The target is LolA from Amphritea, a carrier protein that ferries lipoproteins to the bacterial outer membrane. The site consists mainly of β-strands, with neighbouring helices and loops, and offers both hydrophobic and polar side chains.

Target sequence: MVFSTVAWSADYKLLESLTTAPETLHGQFTQVKFVQALDARFESSGRFDYQRDRSIRWHTLKPIDNLLTLTPRSISNQQGDTVLSRLDSQDNPVVAVFSDIFFGVMTAQWQTLADYFEMDVQGSKQHWTVTLSPIDQNVAQVVARVELSGDELLRKVLLFEATGDQTTIMFLDPQP

Starting 64-residue minibinder: MSEEKKKKLNFYFSYLNNAFFFGGYGDEFIKYMQEHEEEFLEYVKDNEEISEFYKKVFEAIKKK

The predicted pose of the binder on its target:
């Protein structure tokens, strides 16, 4: 029987040394979503901001105005003044999992992400990459893998869904 | 068009916009769009950018 160790599973500490997570950040994004069932790509763009540990606002401006607001306990989705959906962790236990992942990725909470993903980290402060492979069974049912890259800040996200859908996000002009 | 139907149309569109929204609305989205194409295009007709986006969606659906 081979000894089980976790020494090589500490790649999140390397990533912590390569990245910066300001208390606040705002900027712009572009997104391409590939929907496999349609064999089609859909482009969008907008702005985002976060307050670390408090909120993430993901505001799509084109093609259609849409605001996704994430807190540790809730996810809401609205268009103008109309709330399209709202989920709270008291009523929907999966909200906490999605919140951990969203905050982990957007605000560089790599230790939190290590609860859900195995990490393969490469590079330097000037250019790092990480591949996130789910170890949580519930996450694995919907996420095949996540690929992240950046300089000291996150610059690109590639999300590969279990369905074969893909999302590419590029971050522009981040300002603390 | 009723407010409930407007919310449902906009909810399915938010799937395309939500970068971190995981999973499985693709088939349900496609079916709903196929069933409601004419009504949906009428709903967005006064915004050229939005109308062109949805025409692209419906063209992609028809290729399948």
């Amino acid at each position: 029987m081979v000894f089980s160790t976790v020494a090589w599973s500490a790649d999140y500490k390397l990533l912590e040394s390569l990245t910066t997570a300001p208390e606040t950040l705002h900027g712009q994004f572009t997104q391409v979503k590939f929907v496999q069932a349609l064999d089609a790509r859909f482009e969008s763009s907008g702005r985002f901001d976060y307050q670390r540990d408090r909120s993430i606002r993901w505001h799509t401006l084109k093609p259609i105005d849409n605001l996704l607001t994430l807190t540790p306990r809730s996810i809401s989705n609205q268009q103008g003044d109309t709330v399209l959906s709202r989920l709270d962790s008291q009523d929907n236990p999966v909200v906490a999992v999605f919140s951990d992942i969203f905050f982990g990725v957007m605000t560089a909470q790599w230790q939190t992400l290590a609860d859900y993903f195995e990490m393969d980290v490469q590079g330097s402060k000037q250019h790092w990459t990480v591949t996130l492979s789910p170890i949580d069974q519930n996450v694995a049912q919907v996420v095949a893998r996540v690929e992240l890259s950046g300089d000291e800040l996150l610059r690109k996200v590639l999300l590969f869904e279990a369905t074969g859908d893909q999302t590419t996000i590029m971050f522009l002009d981040p300002q603390p | 068009m009723s407010e409930e139907k407007k919310k449902k149309l906009n909810f399915y569109f938010s799937y395309l916009n939500n970068a971190f929204f995981f999973g499985g609305y693709g088939d349900e989205f496609i079916k709903y769009m196929q069933e409601h194409e004419e009504e949906f295009l009428e709903y967005v007709k006064d915004n050229e950018e939005i109308s062109e986006f949805y025409k692209k969606v419906f063209e992609a659906i028809k290729k399948k």

Every structure and outcome here is computed, and none rests on a measurement. Each round mutates the parent, meaning the best binder design so far.

Round 1. Would you expect Ala19Pro + Phe53Leu to destabilise the binder–target complex?

Prediction: No, the complex is likely much more stable. The starting design has no reliably modelled binding mode. Now loop residue Pro19 rests against target Gln31, Trp58 and Ile169, while Leu53 in helix 3 meets target Phe42 and Ile64. Proline may stiffen the loop, but this round cannot separate the two mutations. Both are carried forward.

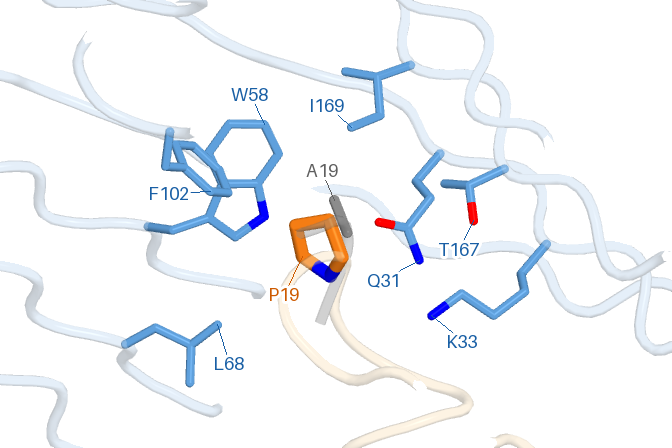
Ala19Pro near target Gln31, Trp58 and Ile169, with the old side chain gray, the new one orange and target residues blue. Each close-up shows one of several predicted models, with close polar atoms joined by dashes; the text goes by what most predictions agree on, which may be fewer bonds.

Round 2. Which label fits Leu16Lys: beneficial, detrimental or neutral?

Prediction: Strongly detrimental, so the parent stays. Leu16 in helix 1 lies against target Phe42; with lysine, the binder can no longer be placed with confidence. Burying a charge beside that ring is probably costly.

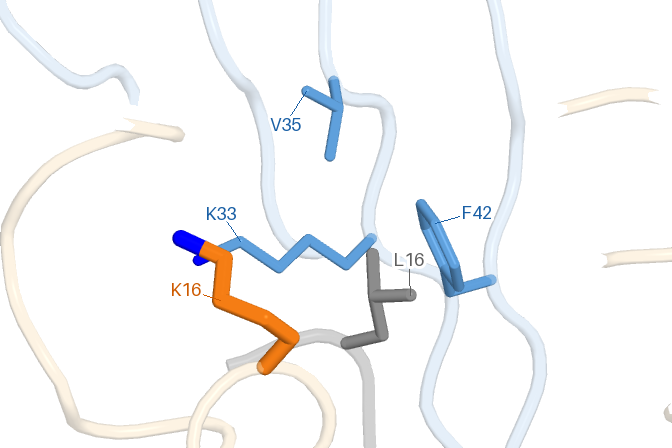
Leu16Lys near target Lys33, Val35 and Phe42.

Round 3. Does Lys64Arg improve binding to the target?

Prediction: Yes, modelled binding improves, and Arg64 joins the parent. Both versions of this C-terminal residue hydrogen-bond to the backbone of target Ala37, though arginine gives up lysine's packing against target Ala37 and Leu38. The contacts do not explain the gain.

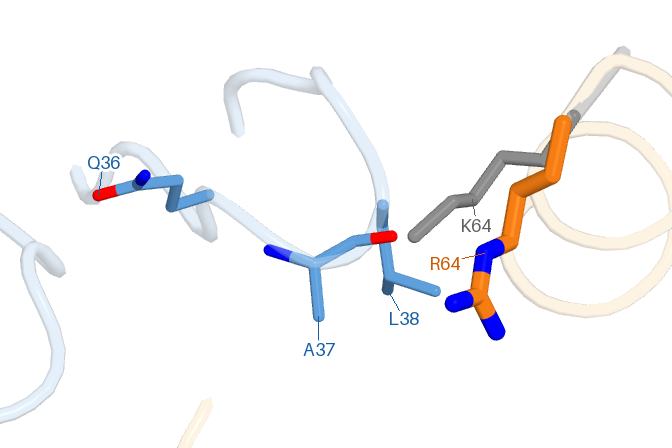
Lys64Arg near target Gln36, Ala37 and Leu38.

Round 4. Would you expect Phe21Arg to destabilise the complex?

Prediction: Yes, likely severely, and Phe21 is retained. Its ring reaches from the binder's loop to target Leu68 and Asn77, whereas arginine only grazes target Lys33 and Glu161. Binder Asn17 and Asn18 also lose hydrogen bonds, suggesting that the ring anchors this stretch.

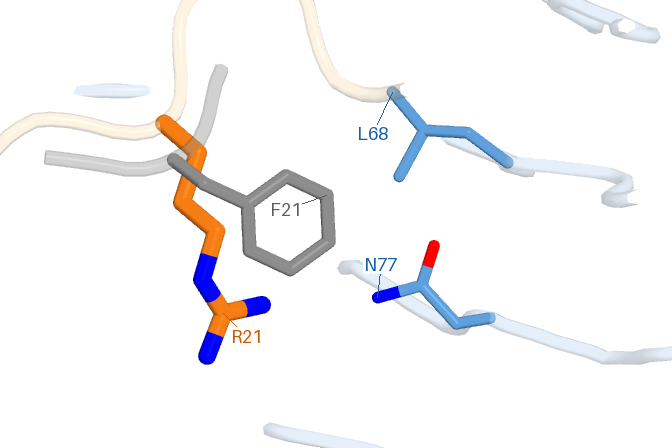
Phe21Arg near target Leu68 and Asn77.

Round 5. Is Phe22Tyr + Gly23Asp beneficial, detrimental or neutral?

Prediction: Roughly neutral, and neither is kept. Loop residue Phe22 contacts target Phe98, Val142, Val143, Leu159 and Glu161; the more polar tyrosine only brushes target Glu161 and Thr163. Binder position 23 has little contact either way. A new backbone hydrogen bond from binder Asn17 to target Gln31 may help offset the lost packing.

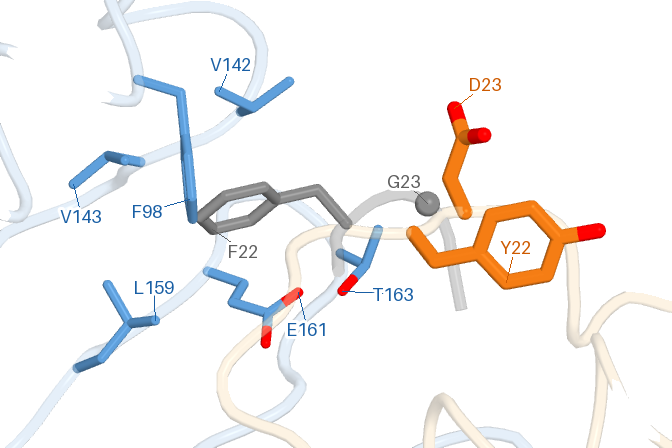
Phe22Tyr + Gly23Asp near target Phe98, Val142, Leu159, Glu161 and Thr163.

Round 6. Does Tyr15Lys + Asn17Leu improve binding?

Prediction: Yes, binding is expected to improve, and both helix 1 mutations enter the parent. Lys15 keeps a backbone hydrogen bond to target Lys33 but loses tyrosine's bonds to target Glu161 and Asp165. Leu17 trades hydrogen bonds with target Ser44 and Ile64 for a backbone bond to Gln31, and extends its packing from target Ile64 to Thr60, Pro63 and Asn66. That broader nonpolar contact may help, as may lysine's charge near the acidic pair.

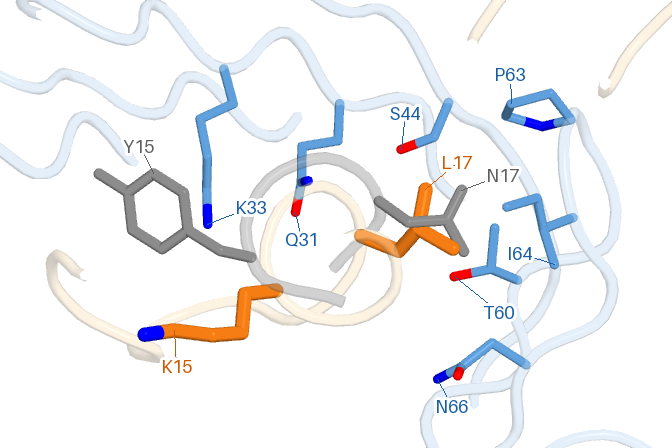
Tyr15Lys + Asn17Leu near target Gln31, Lys33, Thr60, Pro63 and Ile64.

Round 7. Would you expect Gly23Glu to destabilise the complex?

Prediction: Yes, it is likely destabilised, so Gly23 stays. This loop glycine skims target Glu161 and Asp165, while glutamate finds no lasting partner. Charge repulsion is possible but uncertain, since aspartate is tolerated here alongside Phe22Tyr.

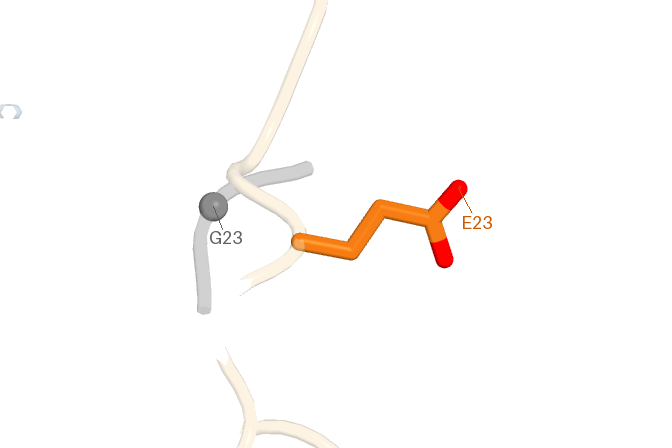
Gly23Glu, with no target residue close enough to draw.

Round 8. Which label fits Lys15Tyr + Leu53Phe: beneficial, detrimental or neutral?

Prediction: Detrimental, and the parent stands. Position 15 keeps its backbone bond to target Lys33, and position 53 still meets target Phe42, Pro63 and Ile64. However, binder Leu17 loses target Thr60 and Pro63, so the bulkier rings may shift how the binder sits.

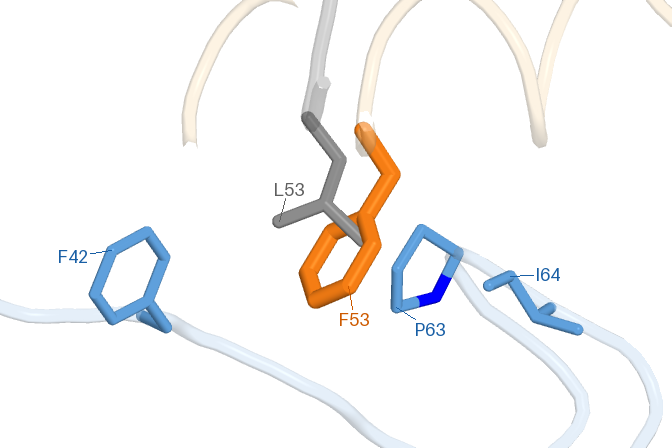
Leu53Phe near target Phe42, Pro63 and Ile64.

Round 9. Does Met33Phe + Gln34Lys improve binding?

Prediction: No, computed binding is much worse, and both are dropped. These helix 2 positions have no stable target contact before or after, yet binder Lys7 and Phe11 lose their contacts with target Val83 and Ser85. The effect may be indirect, through the binder's own fold.

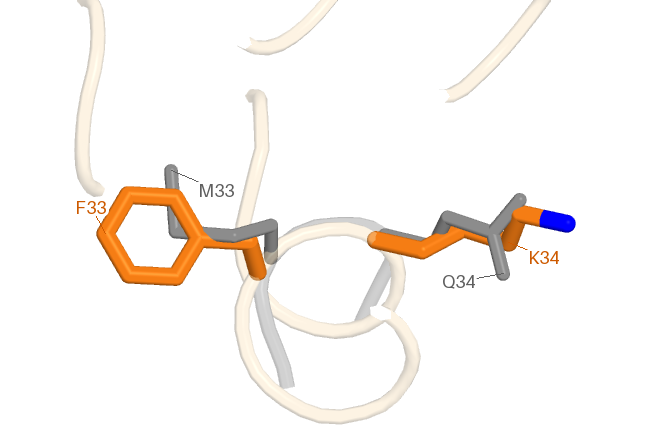
Met33Phe + Gln34Lys, with no target residue near enough to show.

Round 10. Would you expect Phe13Ser to destabilise the complex?

Prediction: Yes, stability likely falls, so Phe13 remains. This helix 1 ring only grazes target Ile64. Serine gains a hydrogen bond to target Gln79, but binder Leu16 loses its backbone bond to target Gln31. The ring may help position the helix.

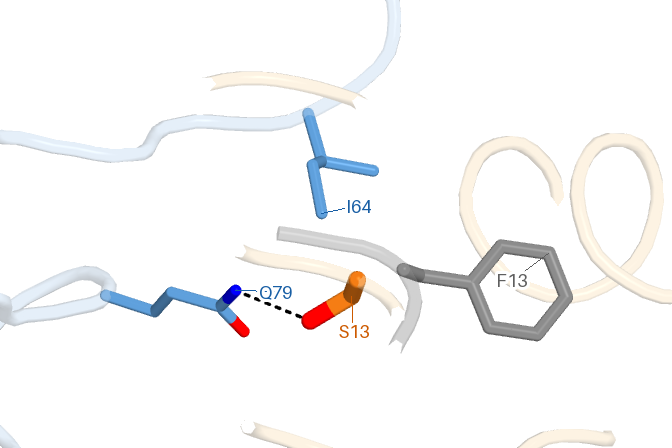
Phe13Ser near target Ile64 and Gln79.

Round 11. Is Lys7Phe + Lys15Tyr beneficial, detrimental or neutral?

Prediction: Strongly detrimental, and neither is kept. In helix 1, Lys7 hydrogen-bonds to the backbone of target Val83, which a phenylalanine side chain cannot do. Tyr15 gains bonds to target Glu161 and Asp165, but binder Phe20 loses target Phe98 and Leu159. The losses apparently outweigh the gains.

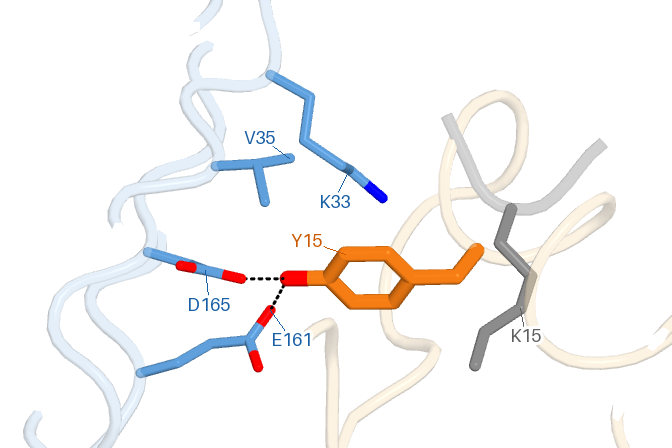
Lys15Tyr near target Lys33, Val35, Glu161 and Asp165.

Round 12. Does Leu53Phe + Ile61Val improve binding?

Prediction: No, modelled binding worsens, leaving the parent unchanged. In helix 3, position 53 still meets target Phe42, Pro63 and Ile64, and position 61 still only brushes target Leu38. These contacts leave the decline unexplained.

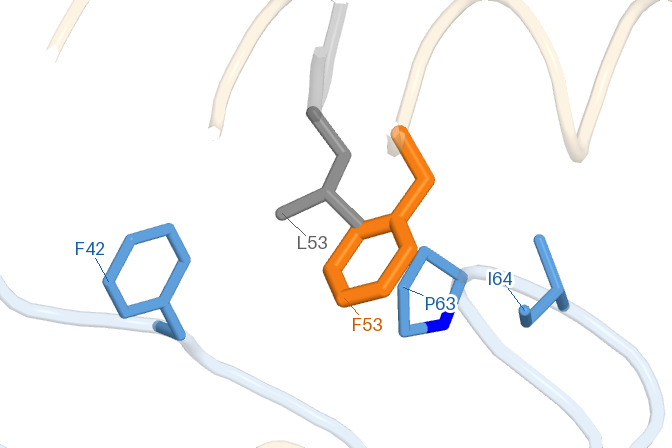
Leu53Phe beside target Phe42, Pro63 and Ile64.

Round 13. Would you expect Lys15Tyr + Gly23Glu to destabilise the complex?

Prediction: Yes, it is likely destabilised, and the pair is discarded. Tyr15 merely preserves the backbone bond to target Lys33, while Glu23 loses glycine's faint contact with target Glu161 and Asp165. Given round 7, glutamate alone could account for this.

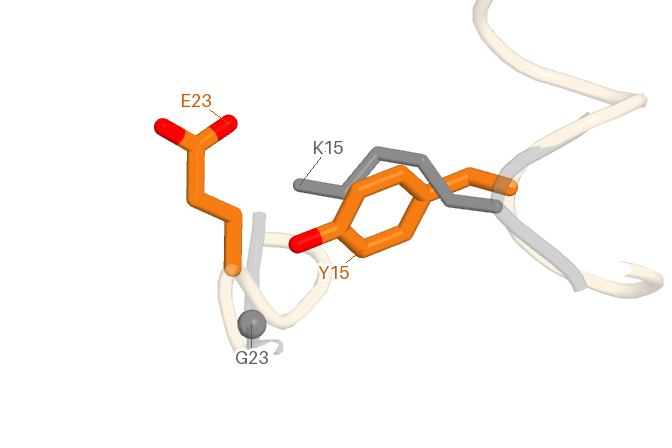
Lys15Tyr + Gly23Glu, with no target residue close enough to draw.

Round 14. Which label fits Phe11Leu + Phe20Gly: beneficial, detrimental or neutral?

Prediction: About neutral, so the parent stays. Glycine removes the loop ring's packing against target Phe98, Phe102 and Leu159. In helix 1, Leu11 keeps contact with target Ser85 and adds Leu84, which may compensate.

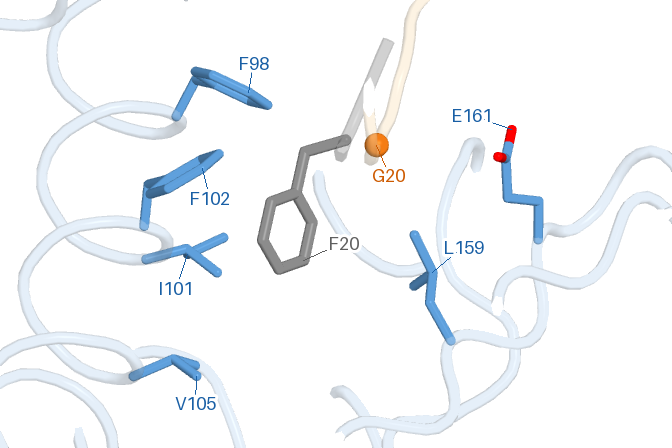
Phe20Gly near target Phe98, Phe102 and Leu159.

Round 15. Does Lys15Tyr alone improve binding?

Prediction: No, binding is expected to worsen, and Lys15 stays. Tyrosine adds hydrogen bonds to target Glu161 and Asp165, but binder Lys7, Phe11 and Leu17 lose target Val83, Ser85 and Thr60, respectively. Flexible lysine may let helix 1 settle better, and probably contributes to the gain in round 6.

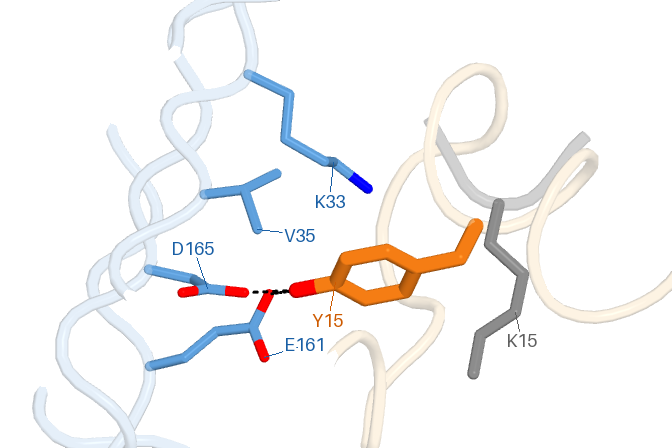
Lys15Tyr beside target Lys33, Glu161 and Asp165.

Round 16. Would you expect Phe13Ser + Phe20Gly to destabilise the complex?

Prediction: Yes, likely by a wide margin, and neither is kept. Position 13 still only grazes target Ile64, Gly20 forfeits packing against target Phe98, Phe102 and Leu159, and binder Leu16 loses its bond to target Gln31. The drop exceeds that of Phe13Ser alone, suggesting that Phe20 matters, at least once Phe13 is gone.

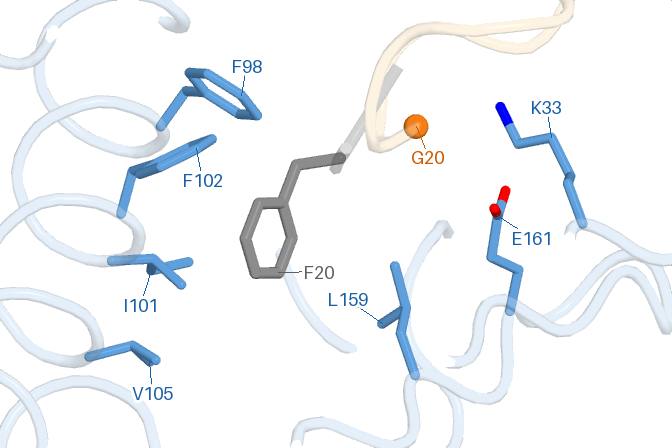
Phe20Gly near target Lys33, Phe98, Phe102 and Leu159.

The best design comes from round 6 and carries Tyr15Lys + Asn17Leu + Ala19Pro + Phe53Leu + Lys64Arg. It is predicted to bind far better than the start, with a confidently modelled interface.

Final sequence: MSEEKKKKLNFYFSKLLNPFFFGGYGDEFIKYMQEHEEEFLEYVKDNEEISELYKKVFEAIKKR

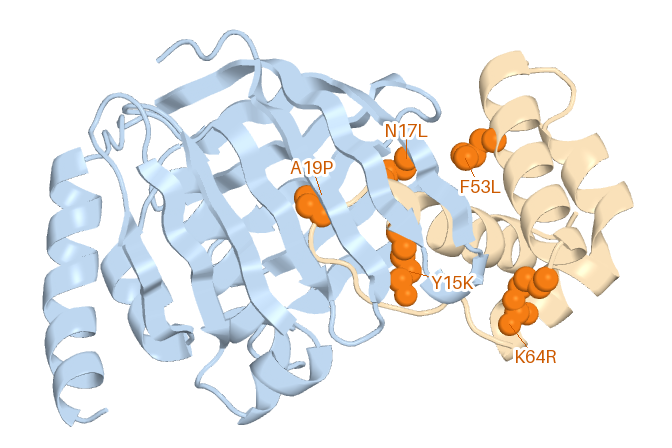
The final complex, with the target pale blue, the binder pale orange and side chains that differ from the start as orange spheres.

Against this target, the predictions favour a binder anchored by hydrophobic side chains at the end of helix 1 and in the following loop. Leu16 covers target Phe42, Leu17 meets target Pro63 and Ile64, and Pro19 sits against target Trp58. Phenylalanines 20 to 22 spread over target Leu68, Phe98, Phe102 and Leu159; Phe21 has the clearest support, as each of the others is replaceable in one paired mutation. Helix 3 adds Leu53 and Val57 against target Phe42.

Polar contacts complete the modelled interface. The backbone of binder residues 15 to 18 bonds to target Gln31 and Lys33, while the long, basic Lys7 and Arg64 reach the target backbone at Val83 and Ala37.

The predictions also favour keeping binder Phe13, Lys15 and the Met33–Gln34 pair. They argue against positive charge at 16 or 21, glutamate at 23 and probably phenylalanine at 53, which is only changed alongside other mutations. An added hydrogen bond appears to be a poor trade when it costs contacts elsewhere.